# A minibinder against a Pseudoalteromonas polyketide cyclase / dehydrase and lipid transport protein

Target: MQISESIDIKSSKMRVWSVITDIENASTWLSNIISIEIIDSPDNGINGLKWKEVRNFCGKEASEVMWITDSIENEHYRVRAESHGAVYLSQLSLAESDGTTTLTMSFRAEPQTFLAKLLSKIMTRFVLNSMIKEIQKDLTDIKEYVESASG

Starting binder: NEKKEFFLLIKEAKKEAKEFIKGLSLEEALENIEEVKPYKELFIKFFGDDDDEEEKEEFLNFLDFLLEELKKQIEKKKKEEKQ

Predicted structure:
Amino acid sequence: MQISESIDIKSSKMRVWSVITDIENASTWLSNIISIEIIDSPDNGINGLKWKEVRNFCGKEASEVMWITDSIENEHYRVRAESHGAVYLSQLSLAESDGTTTLTMSFRAEPQTFLAKLLSKIMTRFVLNSMIKEIQKDLTDIKEYVESASG
Amino acid sequence: NEKKEFFLLIKEAKKEAKEFIKGLSLEEALENIEEVKPYKELFIKFFGDDDDEEEKEEFLNFLDFLLEELKKQIEKKKKEEKQ
């Protein structure tokens, strides 16, 4: 399963970056986040930041441990999670033009085992549209948060 | 049509899974059944109201099929070890 969604935000990429890297306070800029528990904080930067995220996913509570694997300041960061025989990879990336920042969220599931591959192929039928809607909601929340605060 | 394609996908997945499971050692079958078990509860938990009811039922039946085939393989291999 592979998804990529984008939104335009009337703000600088530095401002958007400061919001989307504030993981500890994600419930303030994402309406679907119930709670964040920081597990590991790096001494410098955001690489290695690890947290447990509890969120409302399609009306139901979901929990996952995830961490930032790599980043380039004001450009992108990548997030990894591992669950149920699969690796989940996300990226948030920024591109600025003429006072507008395009934020792109991408998501990929990589099943690691034979049965996980079969299950993933079938599960995509049911989960793909829900995942797209969840990503689109997160993007809208970020846009509204950033654009409202700059007023 | 998408519904027909889904049922064919399940039919082929059952065939592939059965062949794969029949080749598993006892240890491998025990590992695989523990990997599959969470999917049933996970799917029921995150199942959307706007999903097709026949497709939902077919996928739940597919999960039960996987668990049953793995249980059969585990029992078969346990009997072989007692020999």
């Amino acid at each position: 399963m592979q998804i990529s969604e984008s939104i335009d935000i009337k703000s600088s990429k530095m401002r958007v970056w400061s919001v989307i890297t504030d993981i500890e306070n994600a419930s303030t800029w994402l309406s679907n986040i119930i709670s964040i528990e920081i597990i590991d904080s790096p001494d410098n930067g955001i690489n290695g930041l690890k947290w447990k995220e509890v969120r409302n996913f399609c009306g139901k509570e979901a929990s996952e441990v995830m961490w930032i694997t790599d980043s380039i300041e004001n450009e992108h960061y990548r997030v990894r999670a591992e669950s149920h025989g699969a690796v989940y990879l996300s990226q948030l990336s920024l591109a600025e033009s003429d006072g507008t920042t395009t934020l792109t969220m991408s998501f990929r599931a990589e099943p690691q085992t034979f049965l996980a591959k079969l299950l993933s192929k079938i599960m995509t039928r049911f989960v793909l549209n829900s995942m797209i809607k969840e990503i689109q909601k997160d993007l809208t929340d970020i846009k509204e948060y950033v654009e409202s605060a700059s007023g | 049509n998408e519904k027909k394609e889904f049922f064919l996908l399940i039919k082929e997945a059952k065939k592939e899974a059965k062949e794969f499971i029949k080749g598993l050692s006892l240890e491998e079958a025990l590992e695989n059944i523990e990997e599959v078990k969470p999917y049933k509860e996970l799917f029921i938990k995150f199942f959307g109201d706007d999903d097709d009811e026949e497709e939902k039922e077919e996928f739940l039946n597919f999960l039960d099929f996987l668990l049953e085939e793995l249980k059969k393989q585990i029992e078969k291999k346990k009997k072989e070890e007692k020999q």

The site centred on a largely hydrophobic helical stretch of the target, F114 to M131. Beside it lay target loop residues C58, H84, G85 and T113 and strand residues F57 and K60. The binder was an 83-residue chain with three helices. Below, target residues are marked as such, and all others belong to the binder.

Every structure and outcome here came from computation, not from an assay. Each design was built on the current lead, initially the starting binder.

## The target's helical face and flanking loops

One would expect K3→D/Y39→T/F43→V to bind more weakly than the starting binder. On helix 2, threonine still touched target L119 but lost the tyrosine's hydrogen bond to the target H84 backbone. F43 had rested on target M123 and F126, whereas valine only grazed the methionine. Position 3 remained peripheral, so shrinking the aromatics was the likelier cause.

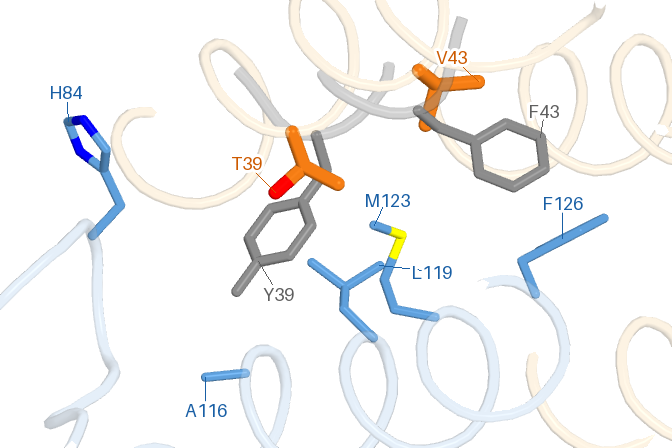
Y39→T/F43→V near target H84, L119, M123 and F126, with old side chains gray, new ones orange and target residues blue. Here and below, any dashes link polar atoms that lie close in one sampled model; the text counts only contacts that most of the models share.

The predicted effect of F20→H/E55→M on affinity was detrimental. On helix 1, F20 had spanned target F114 and L115, but the smaller, more polar histidine reached only the former. On helix 3, M55 stayed against target F126 but could not replace the salt bridge to target R125. Either loss could have mattered.

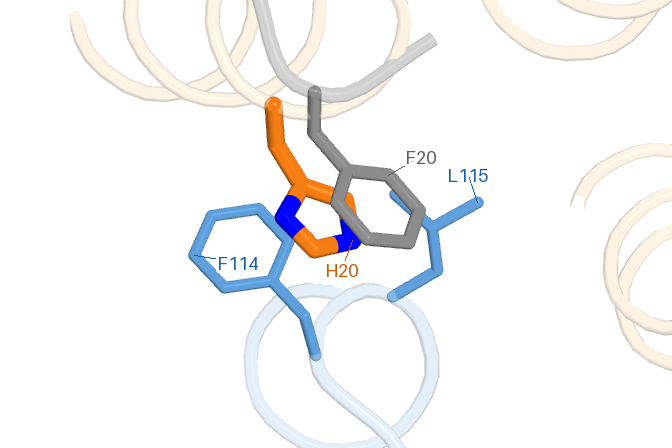
F20→H beside target F114 and L115.

For A13→P/N32→I, the computed call was far worse. A13 had sat near target L118 and I122, and N32 against target L115. The mutant could not be placed reliably, leaving no contacts to compare. Proline lacks the amide hydrogen that a helix needs and may have disrupted helix 1, though it was not tested alone.

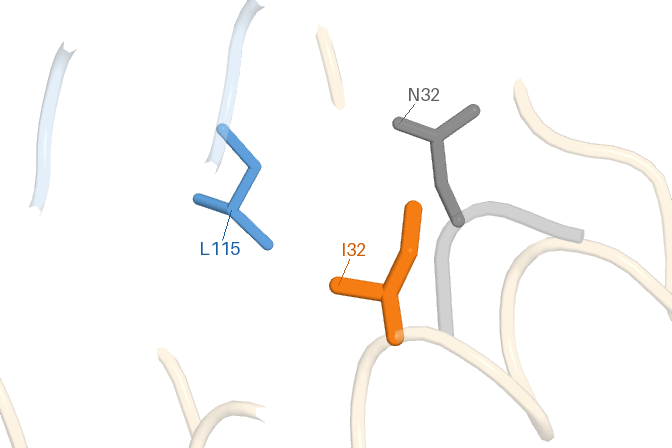
N32→I beside target L115.

L9→Q/E35→I/K45→A was expected to bind more tightly, and it became the current lead. On helix 2, I35 gave up a hydrogen bond to target T113 but lay against both that residue and target G85. Q9 kept target I122 while leaving target K121, and A45 lost a backbone hydrogen bond to target K60. A nonpolar side chain may have suited the target loops, and removing a lysine near target K60 may have eased repulsion.

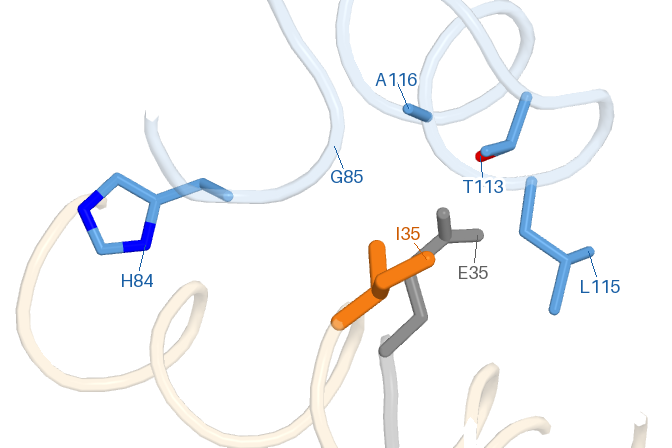
E35→I among target H84, G85, T113, L115 and A116.

## Around target F57, H84 and L115

No effect on affinity was predicted for P38→A/Y39→M/F46→M, and the lead stayed. A38 still met target H84. M39 lost the hydrogen bond there but retained target L119 and M123. At the end of helix 2, M46 occupied the phenylalanine's patch of target F57, V127 and M131 and added target C58. Methionine appeared to be a workable hydrophobic substitute in this combination.

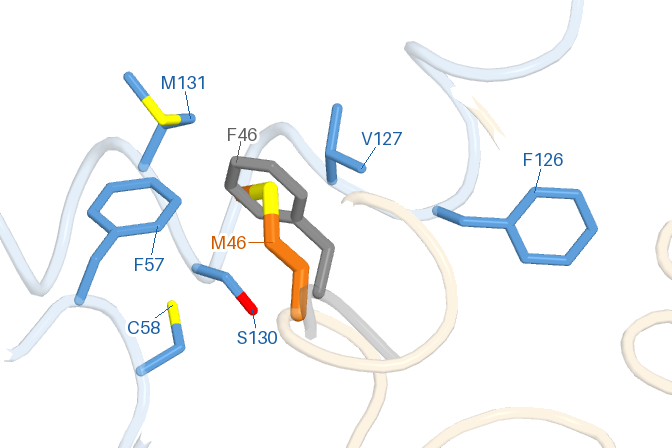
F46→M among target F57, C58, V127, S130 and M131.

L42→M/F46→D/F59→I was called about equal to the lead in predicted binding and was not kept. M42 left target M123. D46 lost target F57 and M131 but touched target V127 and hydrogen-bonded to target S130. On helix 3, I59 retained only target F126 from a broad hydrophobic footprint. The contacts did not explain why these losses were tolerated.

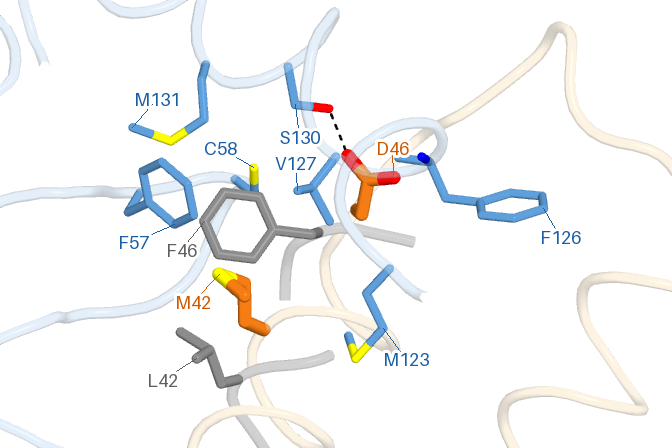
F46→D/L42→M near target F57, M123, V127, S130 and M131.

One would expect A17→L/L70→I to bind less tightly than the current lead. Leucine reached from helix 1 to target L115 and L118, while position 70 lost its faint touch on target L115. Meanwhile F20 lost target L115, F59 lost target L119, and the Y39 hydrogen bond disappeared. The added bulk may have displaced its neighbours.

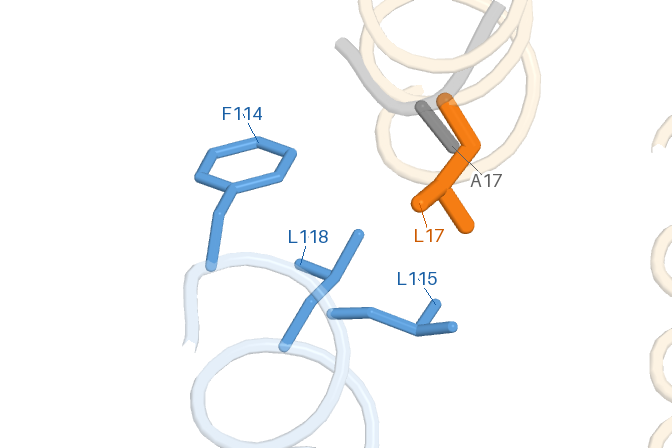
A17→L facing target F114, L115 and L118.

The expected effect of E16→D/L42→W on affinity was negligible, and neither mutation was retained. Position 16 stayed on the fringe near target F114. Tryptophan met target H84 where leucine had met target M123, apparently an even exchange.

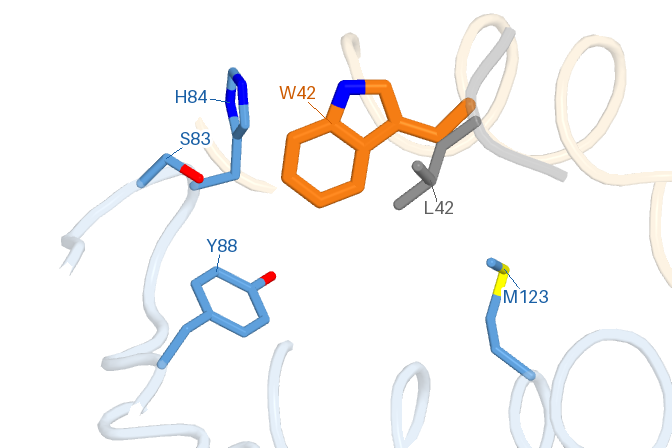
L42→W near target S83, H84, Y88 and M123.

For K3→Q/L42→M/I44→Y, the prediction was no real difference, so the lead stood. Position 42 again moved from target M123 to target H84. Positions 3 and 44 only brushed target R125 and K60, respectively, before and after, suggesting that they lay at the rim.

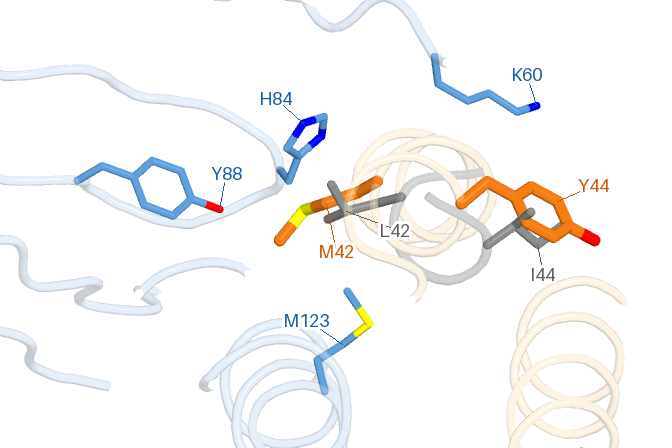
L42→M/I44→Y near target K60, H84, Y88 and M123.

I35→H/F46→N was predicted to bind more weakly than the lead. H35 traded target T113 for target H84. N46 kept target F57 and V127 but lost target M131 and the backbone hydrogen bond to target S130. Both mutations added polarity, although the earlier tolerance of D46 argued against blaming polarity at 46 alone.

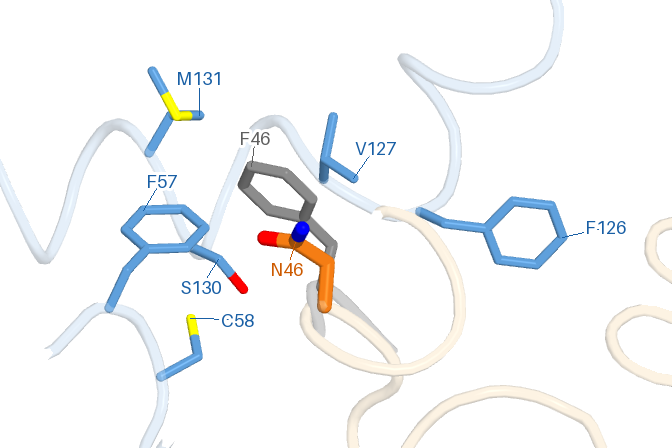
F46→N among target F57, V127, S130 and M131.

The modelled effect of F20→M/F62→V on affinity was unfavourable. M20 preserved contact with target F114 and L115. On helix 3, F62 had covered target L118, L119 and I122, none of which valine reached steadily. Uncovering that hydrophobic surface seemed the likelier cost.

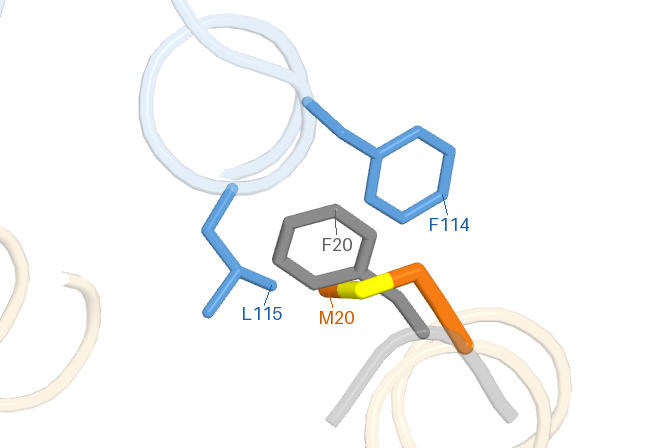
F20→M beside target F114 and L115.

F46→M/L66→T drew a computed call of no difference and was not adopted. M46 retained target F57, V127 and M131, along with the backbone hydrogen bond to target S130. On helix 3, position 66 switched from target L119 to target L115. V36 and L63 picked up target L119 as F59 left it, perhaps balancing the change.

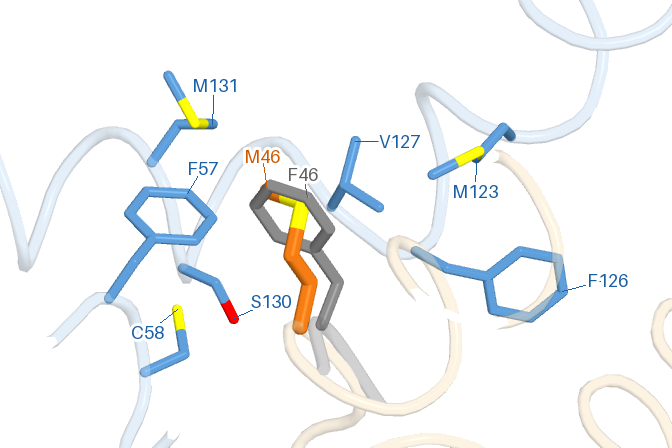
F46→M near target F57, C58, V127, S130 and M131.

One would expect weaker binding from A13→G/I35→Y than from the lead. Glycine gave up most of alanine's contact with target L118, and its flexibility tends to destabilise helices. Tyrosine kept target G85 and T113 and added target H84, but V36 lost target L115 and L42 lost target M123. A looser helix 1 or a crowded helix 2 could have been responsible.

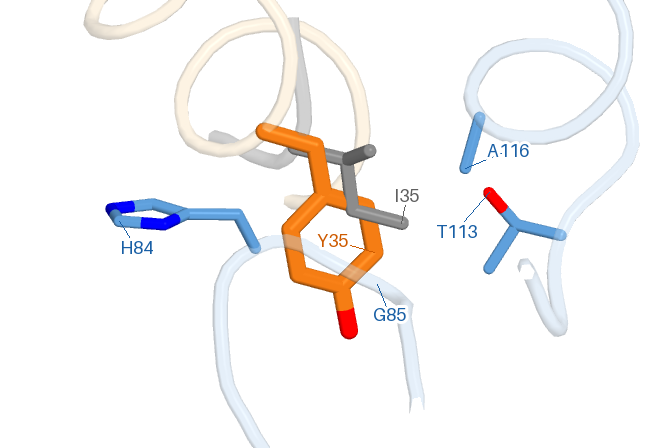
I35→Y among target H84, G85, T113 and A116.

## Target R125, F126 and the adjoining hydrophobic surface

The predicted effect of G48→D/D51→E on affinity was beneficial, making this design the current lead. Both positions lay in the loop between helices 2 and 3. G48 had made no steady contact, whereas D48 hydrogen-bonded to target N129 and, backbone to backbone, to target F126. The longer E51 stayed against target F126 and formed a salt bridge with target R125. Together they probably anchored the loop.

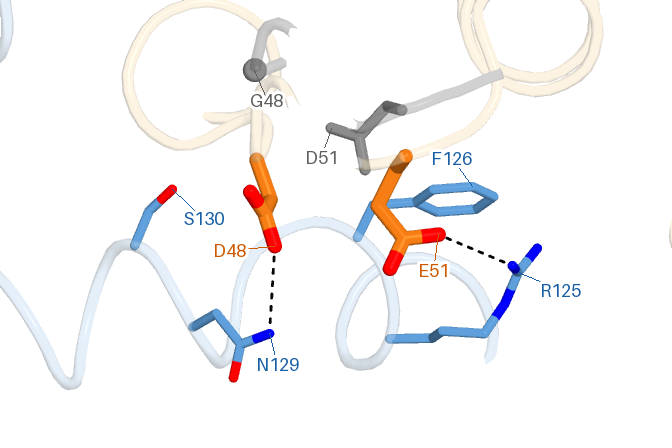
G48→D/D51→E beside target R125, F126, N129 and S130.

For Y39→F/E55→I, the computed call was worse than the new lead. F39 kept target L119 and M123 but lacked the hydroxyl that bonded to the target H84 backbone. I55 kept target F126 but lost the salt bridge to target R125, and D48 lost its bond to target N129. Hydrophobic contact apparently did not compensate for these polar interactions.

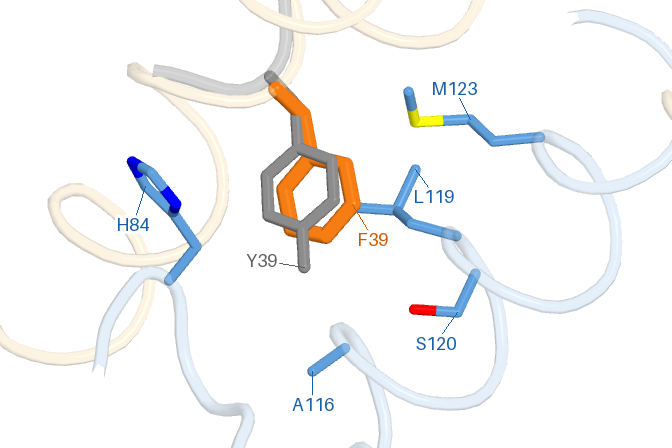
Y39→F near target H84, L119, S120 and M123.

F20→Y/F47→M was expected to bind more weakly than the lead. Y20 still met target F114 and L115. In the loop, F47 had leaned on target F126, which methionine only skimmed, and F43 lost target V127. Losing the aromatic pairing was a plausible cause, though a cost from the new hydroxyl at 20 could not be excluded.

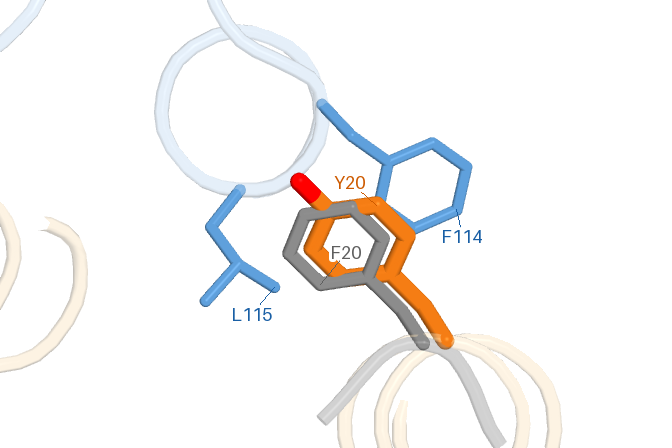
F20→Y beside target F114 and L115.

On the lead carrying D48 and E51, the predicted effect of F46→M/L66→T on affinity was beneficial, and both mutations were kept. M46 added target C58 while holding target F57, V127 and M131 and the backbone bond to target S130. T66 again exchanged target L119 for target L115. This pair had been neutral earlier, so the altered loop may have changed how it fitted. Neither mutation could be credited alone.

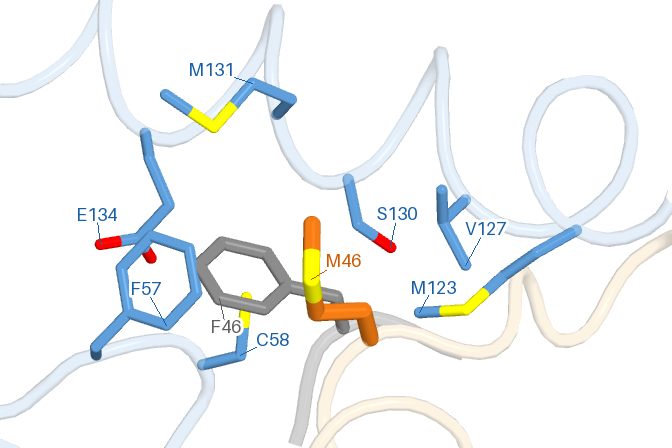
F46→M among target F57, C58, V127, M131 and E134.

## The whole interface

The best design carried L9→Q/E35→I/K45→A/F46→M/G48→D/D51→E/L66→T. It was predicted to be far better than the starting binder, and its interface was modelled with confidence.

Final binder: NEKKEFFLQIKEAKKEAKEFIKGLSLEEALENIEIVKPYKELFIAMFDDDEDEEEKEEFLNFLDFTLEELKKQIEKKKKEEKQ

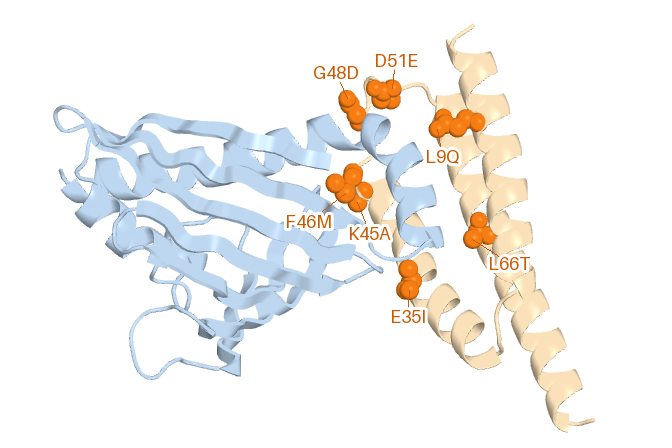
The final complex, with the target pale blue, the binder pale orange and side chains that differ from the start as orange spheres.

The predictions favoured broad hydrophobic cover of the target's helical face: F20 on target F114 and L115, F62 on target L118, L119 and I122, and F43 and F47 on target F126. Toward the flanks they favoured isoleucine at 35, tyrosine at 39 for the target H84 backbone (though methionine was tolerated once), and M46 together with T66 once the loop had changed. They also favoured acidic side chains, with E51 and E55 pairing with target R125 and D48 in the loop beside target F126. Position 42 tolerated varied large hydrophobic residues.

Because mutations always came in groups, the cautions remained inferences. The predictions argued against swapping aromatics for small side chains at 39, 43 or 62, replacing F20 or F47, removing the charge at 55, adding bulk at 17, placing a ring at 35, or putting proline or glycine at 13.